The binder covers a mostly helical face of a carrier domain-containing protein from Paenibacillus, where hydrophobic side chains lie among acidic ones. It is a 126-residue nanobody, numbered sequentially along its chain, as is the target. All structures and binding changes here are a model's predictions, not observations.

Target sequence: MDESAVKETVIRSLEDVLEKKIPSIEECNLINEGLDSFKLLNLLVLLEEELNFEFEDHDLAPENFTTLAAFMNMLSKYNVDTS

Starting nanobody sequence: QVQLVESGGGLVQPGGSLRLSCAASGSSFRRYIAGWYRQAPGKQRELVAHITSRGFSVYADSVKGRFTISRDNAKNTVYLQMNSLKPEDTAVYYCNEGRILRNEYGGGVSIAFLSWGQGTQVTVSS

Predicted structure:
């Protein structure tokens, strides 16, 4: 897994779903930036398609989506495909 | 192309329950968003609920706590359990499937609806 390429994909997807650029994305609380349950659903589906994997139910806990770091840590369990 | 067939609609008294089913033929619901929408006379079609292939679900505020969307991937079927029905729930209910796409220009994402069912009438009346 190319962690840097995956991270770039996740950041682009977050900004696309939230419809704004987030200069503080490495440090911000994503819920405070507007990541509600509807946008989270869109994000999860988009990422499953682009990274060619499926999330496990137990990884969908809210704490995994509060920050970019938590999200990336959760993704590290998967063999995702950026190509 | 997936064909979607809704069933389970009907006439029910306020406070009653109904269970809608949406059976898919052709490709499965995998990797797609499945959902229920409804349209009352004179109103725009509105979202009721969405569910992902892994069971992540979201609901419109007006039905949260009363309706439950679920899926059975082995049967290619999505369900809507409707409890505590109110007259304002009266509508034609449509199931759909779609996918999330990045907008090519201008950023953002959109839902591309791939298939819609014919609809099933739900009437809540005393």
């Amino acid at each position: 897994m190319d962690e840097s390429a995956v991270k770039e994909t996740v950041i682009r997807s977050l900004e696309d779903v939230l419809e704004k650029k987030i200069p503080s994305i490495e440090e911000c609380n994503l819920i405070n930036e507007g990541l509600d349950s509807f946008k989270l659903l869109n994000l999860l589906v988009l990422l499953e398609e682009e990274l060619n994997f499926e999330f496990e139910d137990h990884d969908l806990a809210p704490e995994n989506f509060t920050t970019l770091a938590a999200f990336m840590n959760m993704l590290s369990k998967y063999n995702v495909d950026t190509s | 192309q997936v064909q979607l067939v809704e069933s389970g609609g009907g006439l029910v008294q306020p406070g009653g329950s109904l269970r809608l089913s949406c059976a898919a033929s052709g490709s499965s619901f995998r990797r797609y968003i499945a959902g229920w929408y409804r349209q009352a006379p004179g109103k725009q079609r509105e979202l009721v609920a969405h569910i992902t292939s892994r069971g992540f679900s979201v609901y419109a505020d007006s039905v949260k706590g009363r309706f439950t969307i679920s899926r059975d991937n082995a049967k290619n079927t999505v369900y809507l359990q409707m409890n505590s029905l109110k007259p304002e729930d009266t509508a034609v209910y449509y199931c759909n499937e779609g996918r999330i796409l990045r907008n090519e220009y201008g950023g953002g994402v959109s839902i591309a609806f791939l298939s819609w069912g014919q609809g099933t009438q739900v009437t809540v009346s005393s």

Each design is compared with the parent sequence, the best one so far. Mutated residues always belong to the binder, and the partners they touch belong to the target.

Design 1 mutates Arg30 to Gly in CDR1 and Phe56 to Leu in CDR2. Arg30 forms a salt bridge with Glu54, and Phe56 rests against Leu40, Leu41, Leu44 and Leu60. With these mutations, the complex is predicted to form less readily. The model cannot place the binder reliably. Losing the charge or shrinking the hydrophobic side chain could each be responsible.

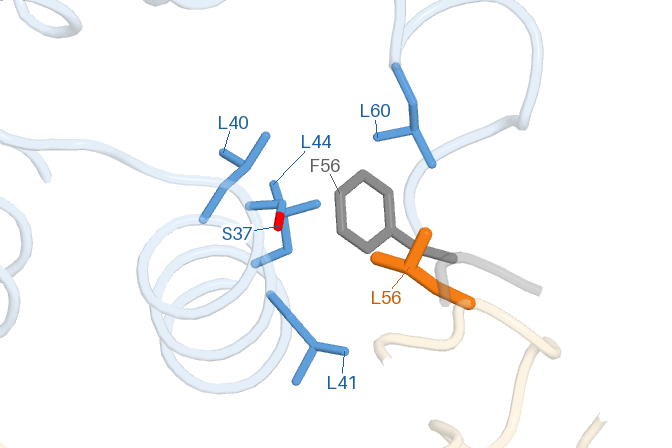
Phe56 to Leu near target Leu40, Leu41, Leu44 and Leu60, with the old side chain gray, the new one orange and target residues blue. Throughout, dashed lines are the polar contacts of just the one model drawn; some don't hold up in repeat predictions, and the text doesn't count them.

Design 2 mutates Arg102 to Tyr in CDR3. The arginine bridges to Asp16 and Glu50, hydrogen-bonds to Ser13 and touches Leu46, though it sits near the like charge of Arg12. The computed verdict is detrimental. No dependable pose emerges, perhaps because a bulky, neutral ring cannot serve both carboxylates.

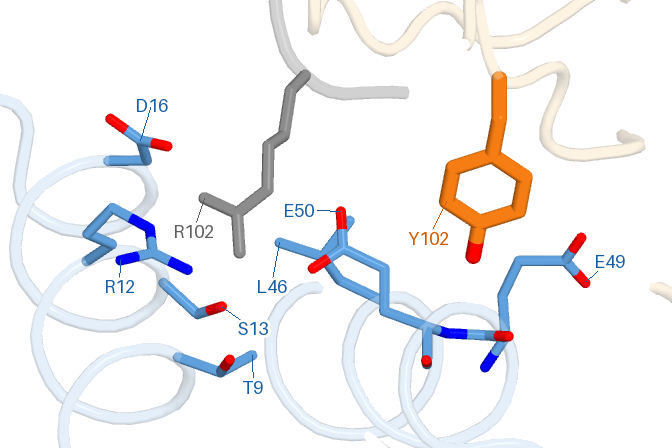
Arg102 to Tyr, laid onto the parent's pose, near target Arg12, Ser13, Asp16 and Glu50.

Design 3 mutates Tyr59 to Gln in CDR2, with Ile100 to Val and Gly107 to Ile in CDR3. Tyr59 grazes Phe38, Ile100 lies against Asn42, Val45 and Leu46, and Gly107 brushes Asp16. In the model, the combination seems to help, and it becomes the parent sequence. Gln59 and Val100 keep the same partners, while Ile107 reaches Glu15, Glu19, Lys20 and Lys21. That added surface may explain the gain, but no mutation is tested alone.

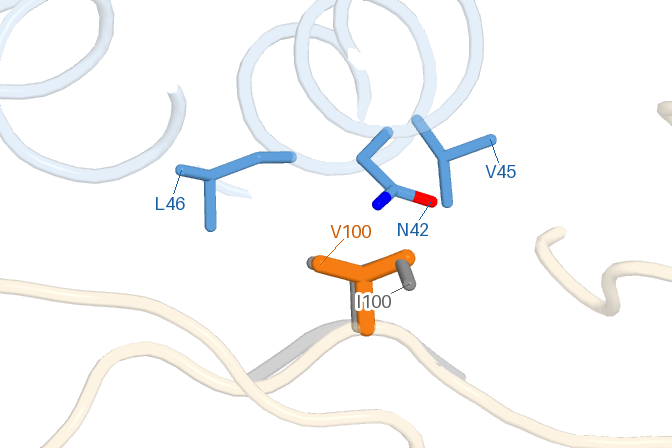
Ile100 to Val beside target Asn42, Val45 and Leu46.

Design 4 mutates His50 to Asp in CDR2 and Arg99 to Tyr in CDR3. His50 touches Leu41, and Arg99 pairs with Glu49. Interaction with the target is expected to be strongly disfavoured. The pose becomes uncertain. The pair removes a salt bridge and puts a carboxylate by a leucine, either of which could be costly on this acidic, partly oily face.

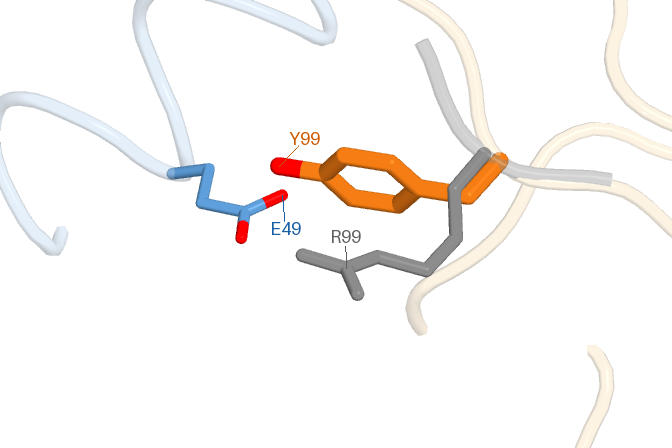
Arg99 to Tyr, laid onto the parent's pose, near target Glu49.

Design 5 mutates Leu101 to Val, at a CDR3 position with no lasting target contact. The predicted outcome is an improvement, and Val101 is carried forward. It makes no consistent contact either, so the interface does not explain the gain.

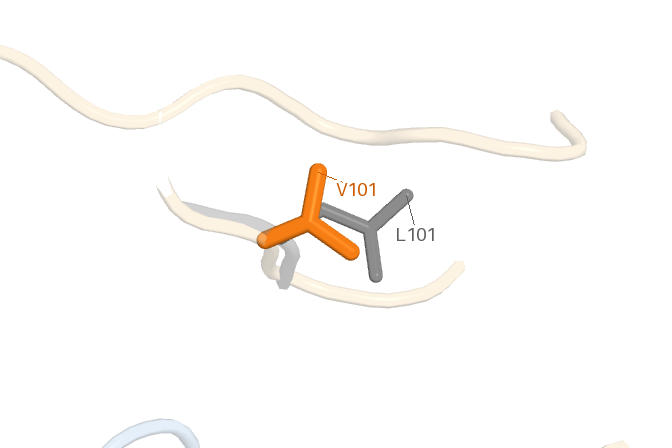
Leu101 to Val, with no target residue close enough to draw.

Design 6 mutates Arg54 to Tyr in CDR2. The arginine forms a salt bridge with the target's Glu54 and a hydrogen bond to the backbone of Phe55. The variant is predicted to perform far worse than the parent sequence. Tyrosine settles against Glu48, Phe55 and Leu60, but both polar links vanish, and binder Arg31 loses its packing against Glu49. Ring contacts apparently cannot replace charge pairing here.

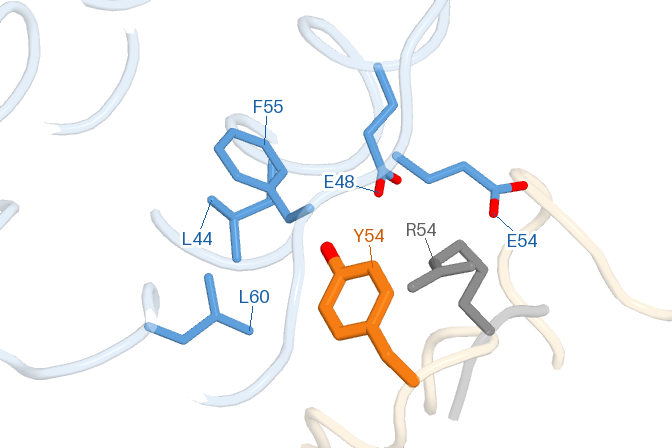
Arg54 to Tyr among target Glu48, Glu54, Phe55 and Leu60.

Design 7 mutates Ile111 to Phe in CDR3, where the isoleucine has no regular partner. The complex is predicted to form more readily, so Phe111 joins the parent sequence. The ring also stays off the target, but CDR1 shifts. Binder Arg30 trades its Glu54 bridge for contact with Glu49 and a hydrogen bond to the Glu48 backbone. Binder Arg31 moves from Glu48 to Val45, which binder Ile33 leaves. The benefit may be indirect, through loop shape.

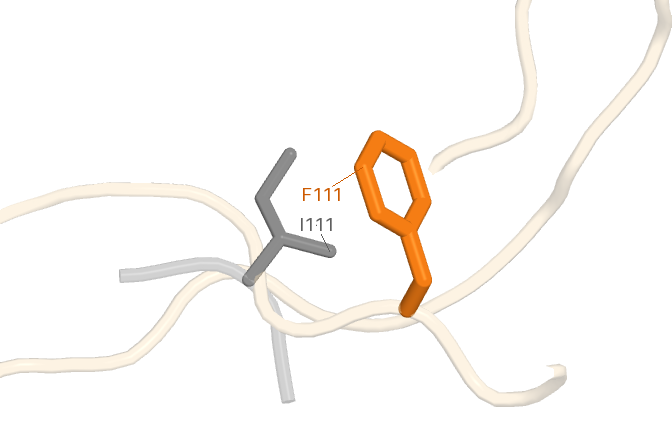
Ile111 to Phe, with the old binder laid onto the new pose and no target residue within drawing range.

Design 8 mutates Arg31 to Leu in CDR1 and Tyr105 to His in CDR3. Arg31 lies along Val45 and Leu46 and pairs with Glu49, while Tyr105 just reaches Glu19. The computed verdict is strongly detrimental. Neither new residue holds a contact, and binder Arg30 lets go of Glu48, Glu49 and Asn52. Losing Arg31 is the likelier cause, since it did more, though it is not isolated.

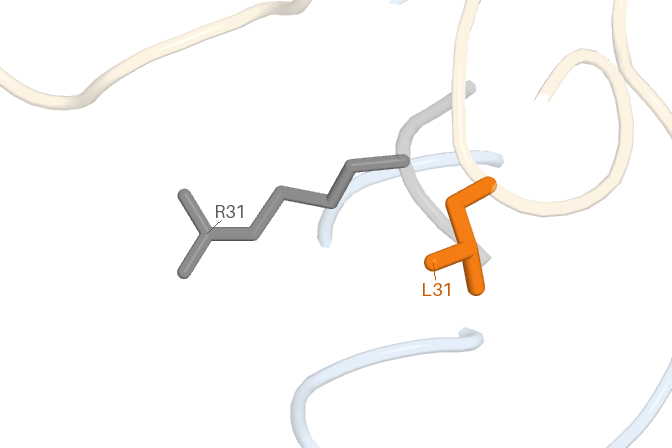
Arg31 to Leu, with the old binder laid onto the new pose and no target residue near enough to show.

Design 9 mutates His50 to Trp, Val58 to Asp and Tyr105 to Gly. His50 now touches Phe38, Val58 in CDR2 covers Ser37, Phe38 and Leu41, and Tyr105 skims Glu19. In the model, the set seems to hurt badly. No trustworthy placement results. Aspartate would bury a charge against hydrophobic residues, and tryptophan may crowd the same patch.

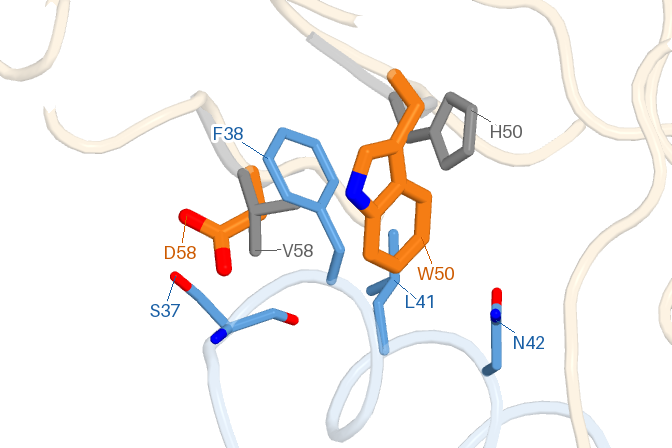
Val58 to Asp and His50 to Trp, laid onto the parent's pose, near target Ser37, Phe38 and Leu41.

Design 10 mutates Phe56 to Arg. In this parent, the ring leans on Leu60. Interaction is expected to be heavily disfavoured. The binder has no well-defined position, suggesting that this spot prefers a hydrophobic ring to a positive charge, despite the target's acidity.

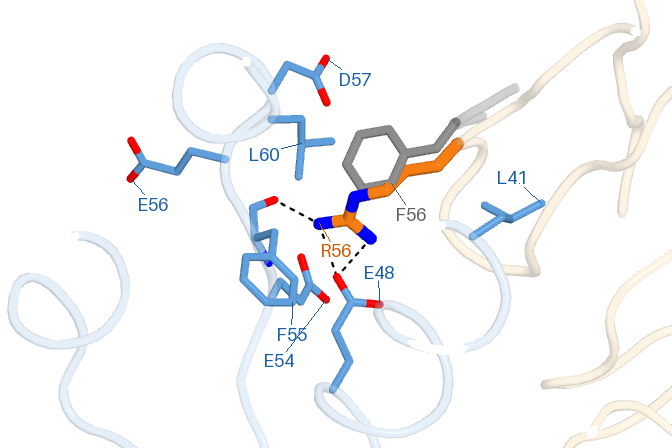
Phe56 to Arg near target Leu41, Asp57 and Leu60.

Design 11 mutates Phe56 to Val, Arg102 to Gln and Ile107 to Tyr. Phe56 touches Leu60, and Arg102 bridges Asp16 and Glu50. Ile107 now lies against Ser13, Asp16, Val17, Asn42 and Leu46, with a backbone hydrogen bond to Asp16. The predicted outcome is a large loss. The pose is unresolved, and with packing and charge altered together, the cause cannot be assigned.

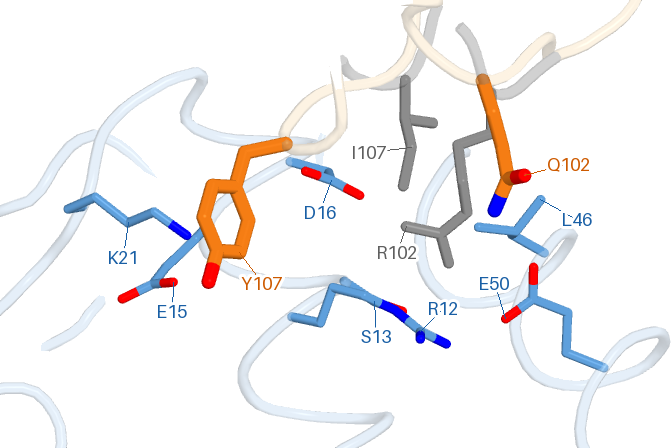
Ile107 to Tyr and Arg102 to Gln, laid onto the parent's pose, near target Ser13, Asp16, Leu46 and Glu50.

Design 12 mutates Arg54 to Lys, Val100 to Ala and Arg102 to Met. Arg54 pairs with Glu48 and Glu54 and binds the Phe55 backbone, Val100 meets Asn42 and Val45, and Arg102 holds Ser13, Asp16 and Glu50. The variant is predicted to perform much worse than the parent sequence. The model finds no convincing arrangement. Lysine keeps the charge but offers fewer hydrogen bonds, alanine covers less surface, and methionine cannot donate to carboxylates, so all may contribute.

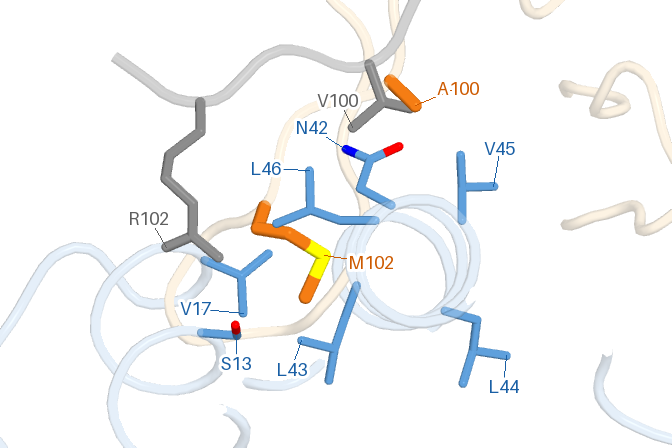
Arg102 to Met and Val100 to Ala, laid onto the parent's pose, near target Ser13, Asn42, Val45 and Leu46.

Design 13 mutates Arg102 to His and Val109 to Met in CDR3. Arg102 still bridges Asp16 and Glu50 close to Arg12, and Val109 only brushes Asn42. The complex is predicted to form more readily, and both mutations enter the parent sequence. His102 hydrogen-bonds to both acids and nestles against Arg12, Ser13 and Leu46. Met109 lies on Asp16, Val17 and Asn42, with a backbone hydrogen bond to Asp16. Binder Arg30 returns to Glu54, leaving Glu48, Glu49 and Asn52. Compact histidine may satisfy the acids without repelling Arg12, but methionine could equally supply the gain.

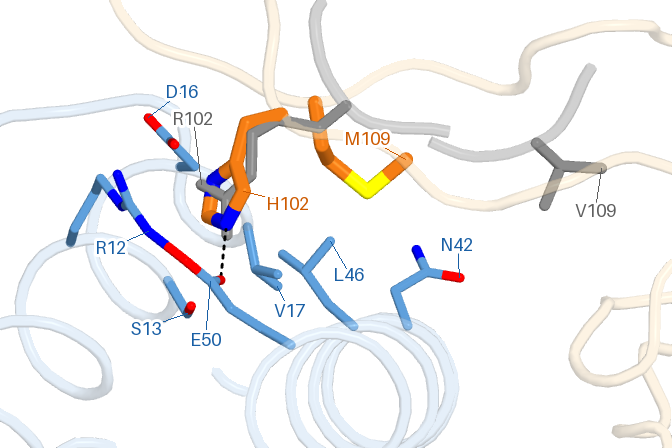
Arg102 to His and Val109 to Met among target Arg12, Asp16, Val17, Asn42 and Glu50.

Design 14 mutates Tyr32 to Arg in CDR1, where the tyrosine lightly touches Val45. The computed verdict is severely detrimental. Arg32 finds no stable partner, and the binder's CDR2 rearranges: His50 and Phe56 gain hydrophobic contacts, but Thr52 leaves Val45, Phe56 leaves Asp57 and Arg54 loses its Glu48 bridge. Tyr32 may support the neighbouring loops.

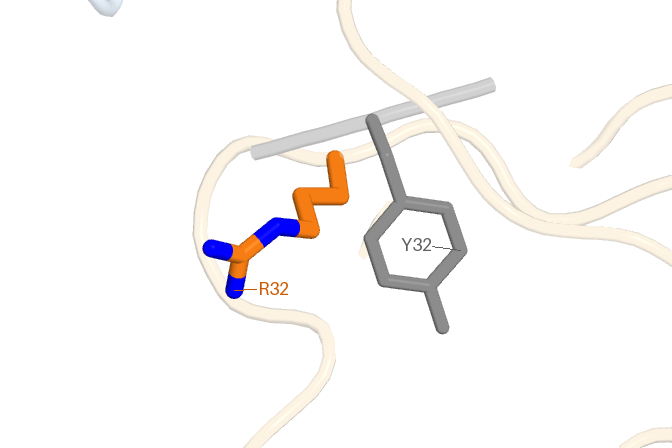
Tyr32 to Arg, with no target residue close enough to draw.

Design 15 mutates Ile33 to Ser in CDR1 and Ile107 to His. Ile33 covers Asn42 and Val45, while Ile107 is back against Glu15, Glu19, Lys20 and Lys21. In the model, the pair seems to hurt greatly. The placement is unreliable, plausibly because both mutations replace aliphatic packing with polar groups.

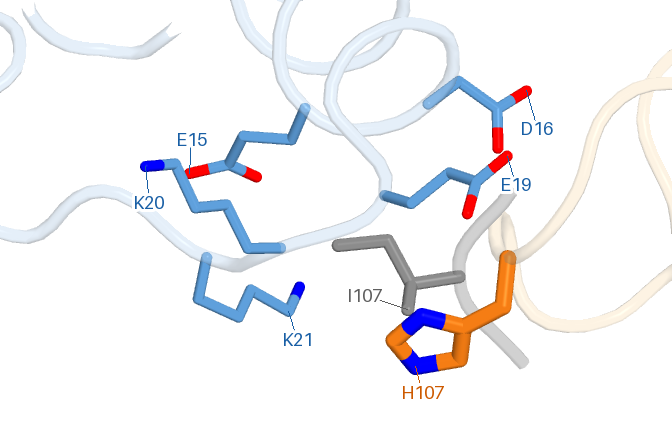
Ile107 to His near target Glu15, Glu19, Lys20 and Lys21.

Design 16 mutates Gly108 to Phe in CDR3. The glycine's backbone hydrogen-bonds to Asp16. Interaction is expected to be sharply disfavoured. No clear pose is found. A ring may not fit so close to the target, or the loop may need glycine's flexibility.

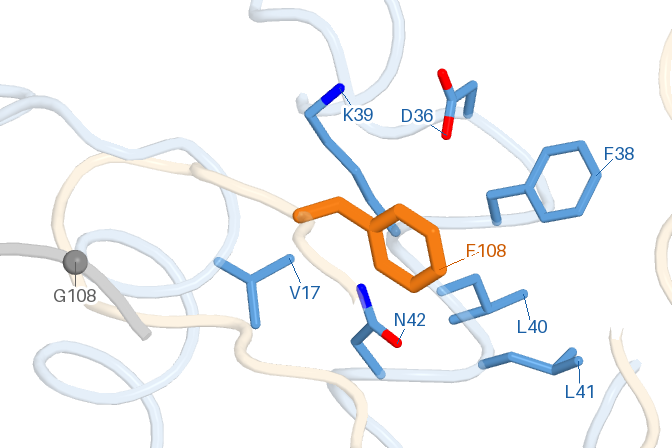
Gly108 to Phe, laid onto the parent's pose, near target Val17, Phe38 and Asn42.

Design 17 mutates Arg30 to Asn, Ser57 to Gly in CDR2, and Gly108 to Tyr. Arg30 pairs with Glu54, Ser57 grazes Leu41, and Gly108 binds Asp16. The predicted outcome is a heavy loss. The pose is again doubtful. A ring at 108 could suffice, as phenylalanine did alone, though the lost salt bridge may add to it.

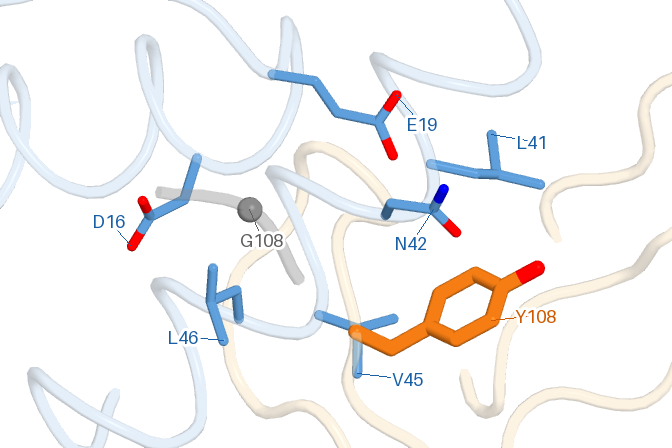
Gly108 to Tyr, laid onto the parent's pose, near target Asp16, Glu19 and Asn42.

The best overall is design 13, predicted to be far better than the start, with a confidently modelled interface. It carries Gln59, Val100, Val101, His102, Ile107, Met109 and Phe111.

Final sequence: QVQLVESGGGLVQPGGSLRLSCAASGSSFRRYIAGWYRQAPGKQRELVAHITSRGFSVQADSVKGRFTISRDNAKNTVYLQMNSLKPEDTAVYYCNEGRVVHNEYGIGMSFAFLSWGQGTQVTVSS

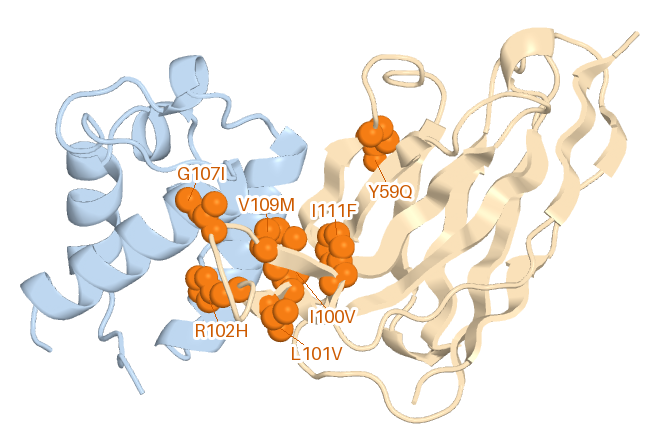
The whole final complex, with the target pale blue, the binder pale orange and side chains that differ from the start as orange spheres.

The predictions favour a binder that covers the target's hydrophobic centre and pairs with its acidic rim. Binder Ile33, Leu47, His50, Thr52, Val58 and Val100 cover target Phe38, Leu41, Val45 and Leu46 with uncharged side chains, and Phe56 offers a ring to target Leu60. Binder arginines 30, 31, 54 and 99 meet target Glu48, Glu49 and Glu54, although only Arg54 is tested alone. Around target Asp16, the favoured binder arrangement is a compact hydrogen-bonding residue at 102, glycine at 108 and hydrophobic side chains at 107 and 109.

The predictions argue against removing those rim arginines, putting charge on the hydrophobic patch, placing rings at 108 or tyrosine at 102, and replacing Tyr32 with arginine. They also favour Val101 and Phe111 in the binder, so positions without steady target contact deserve attention too.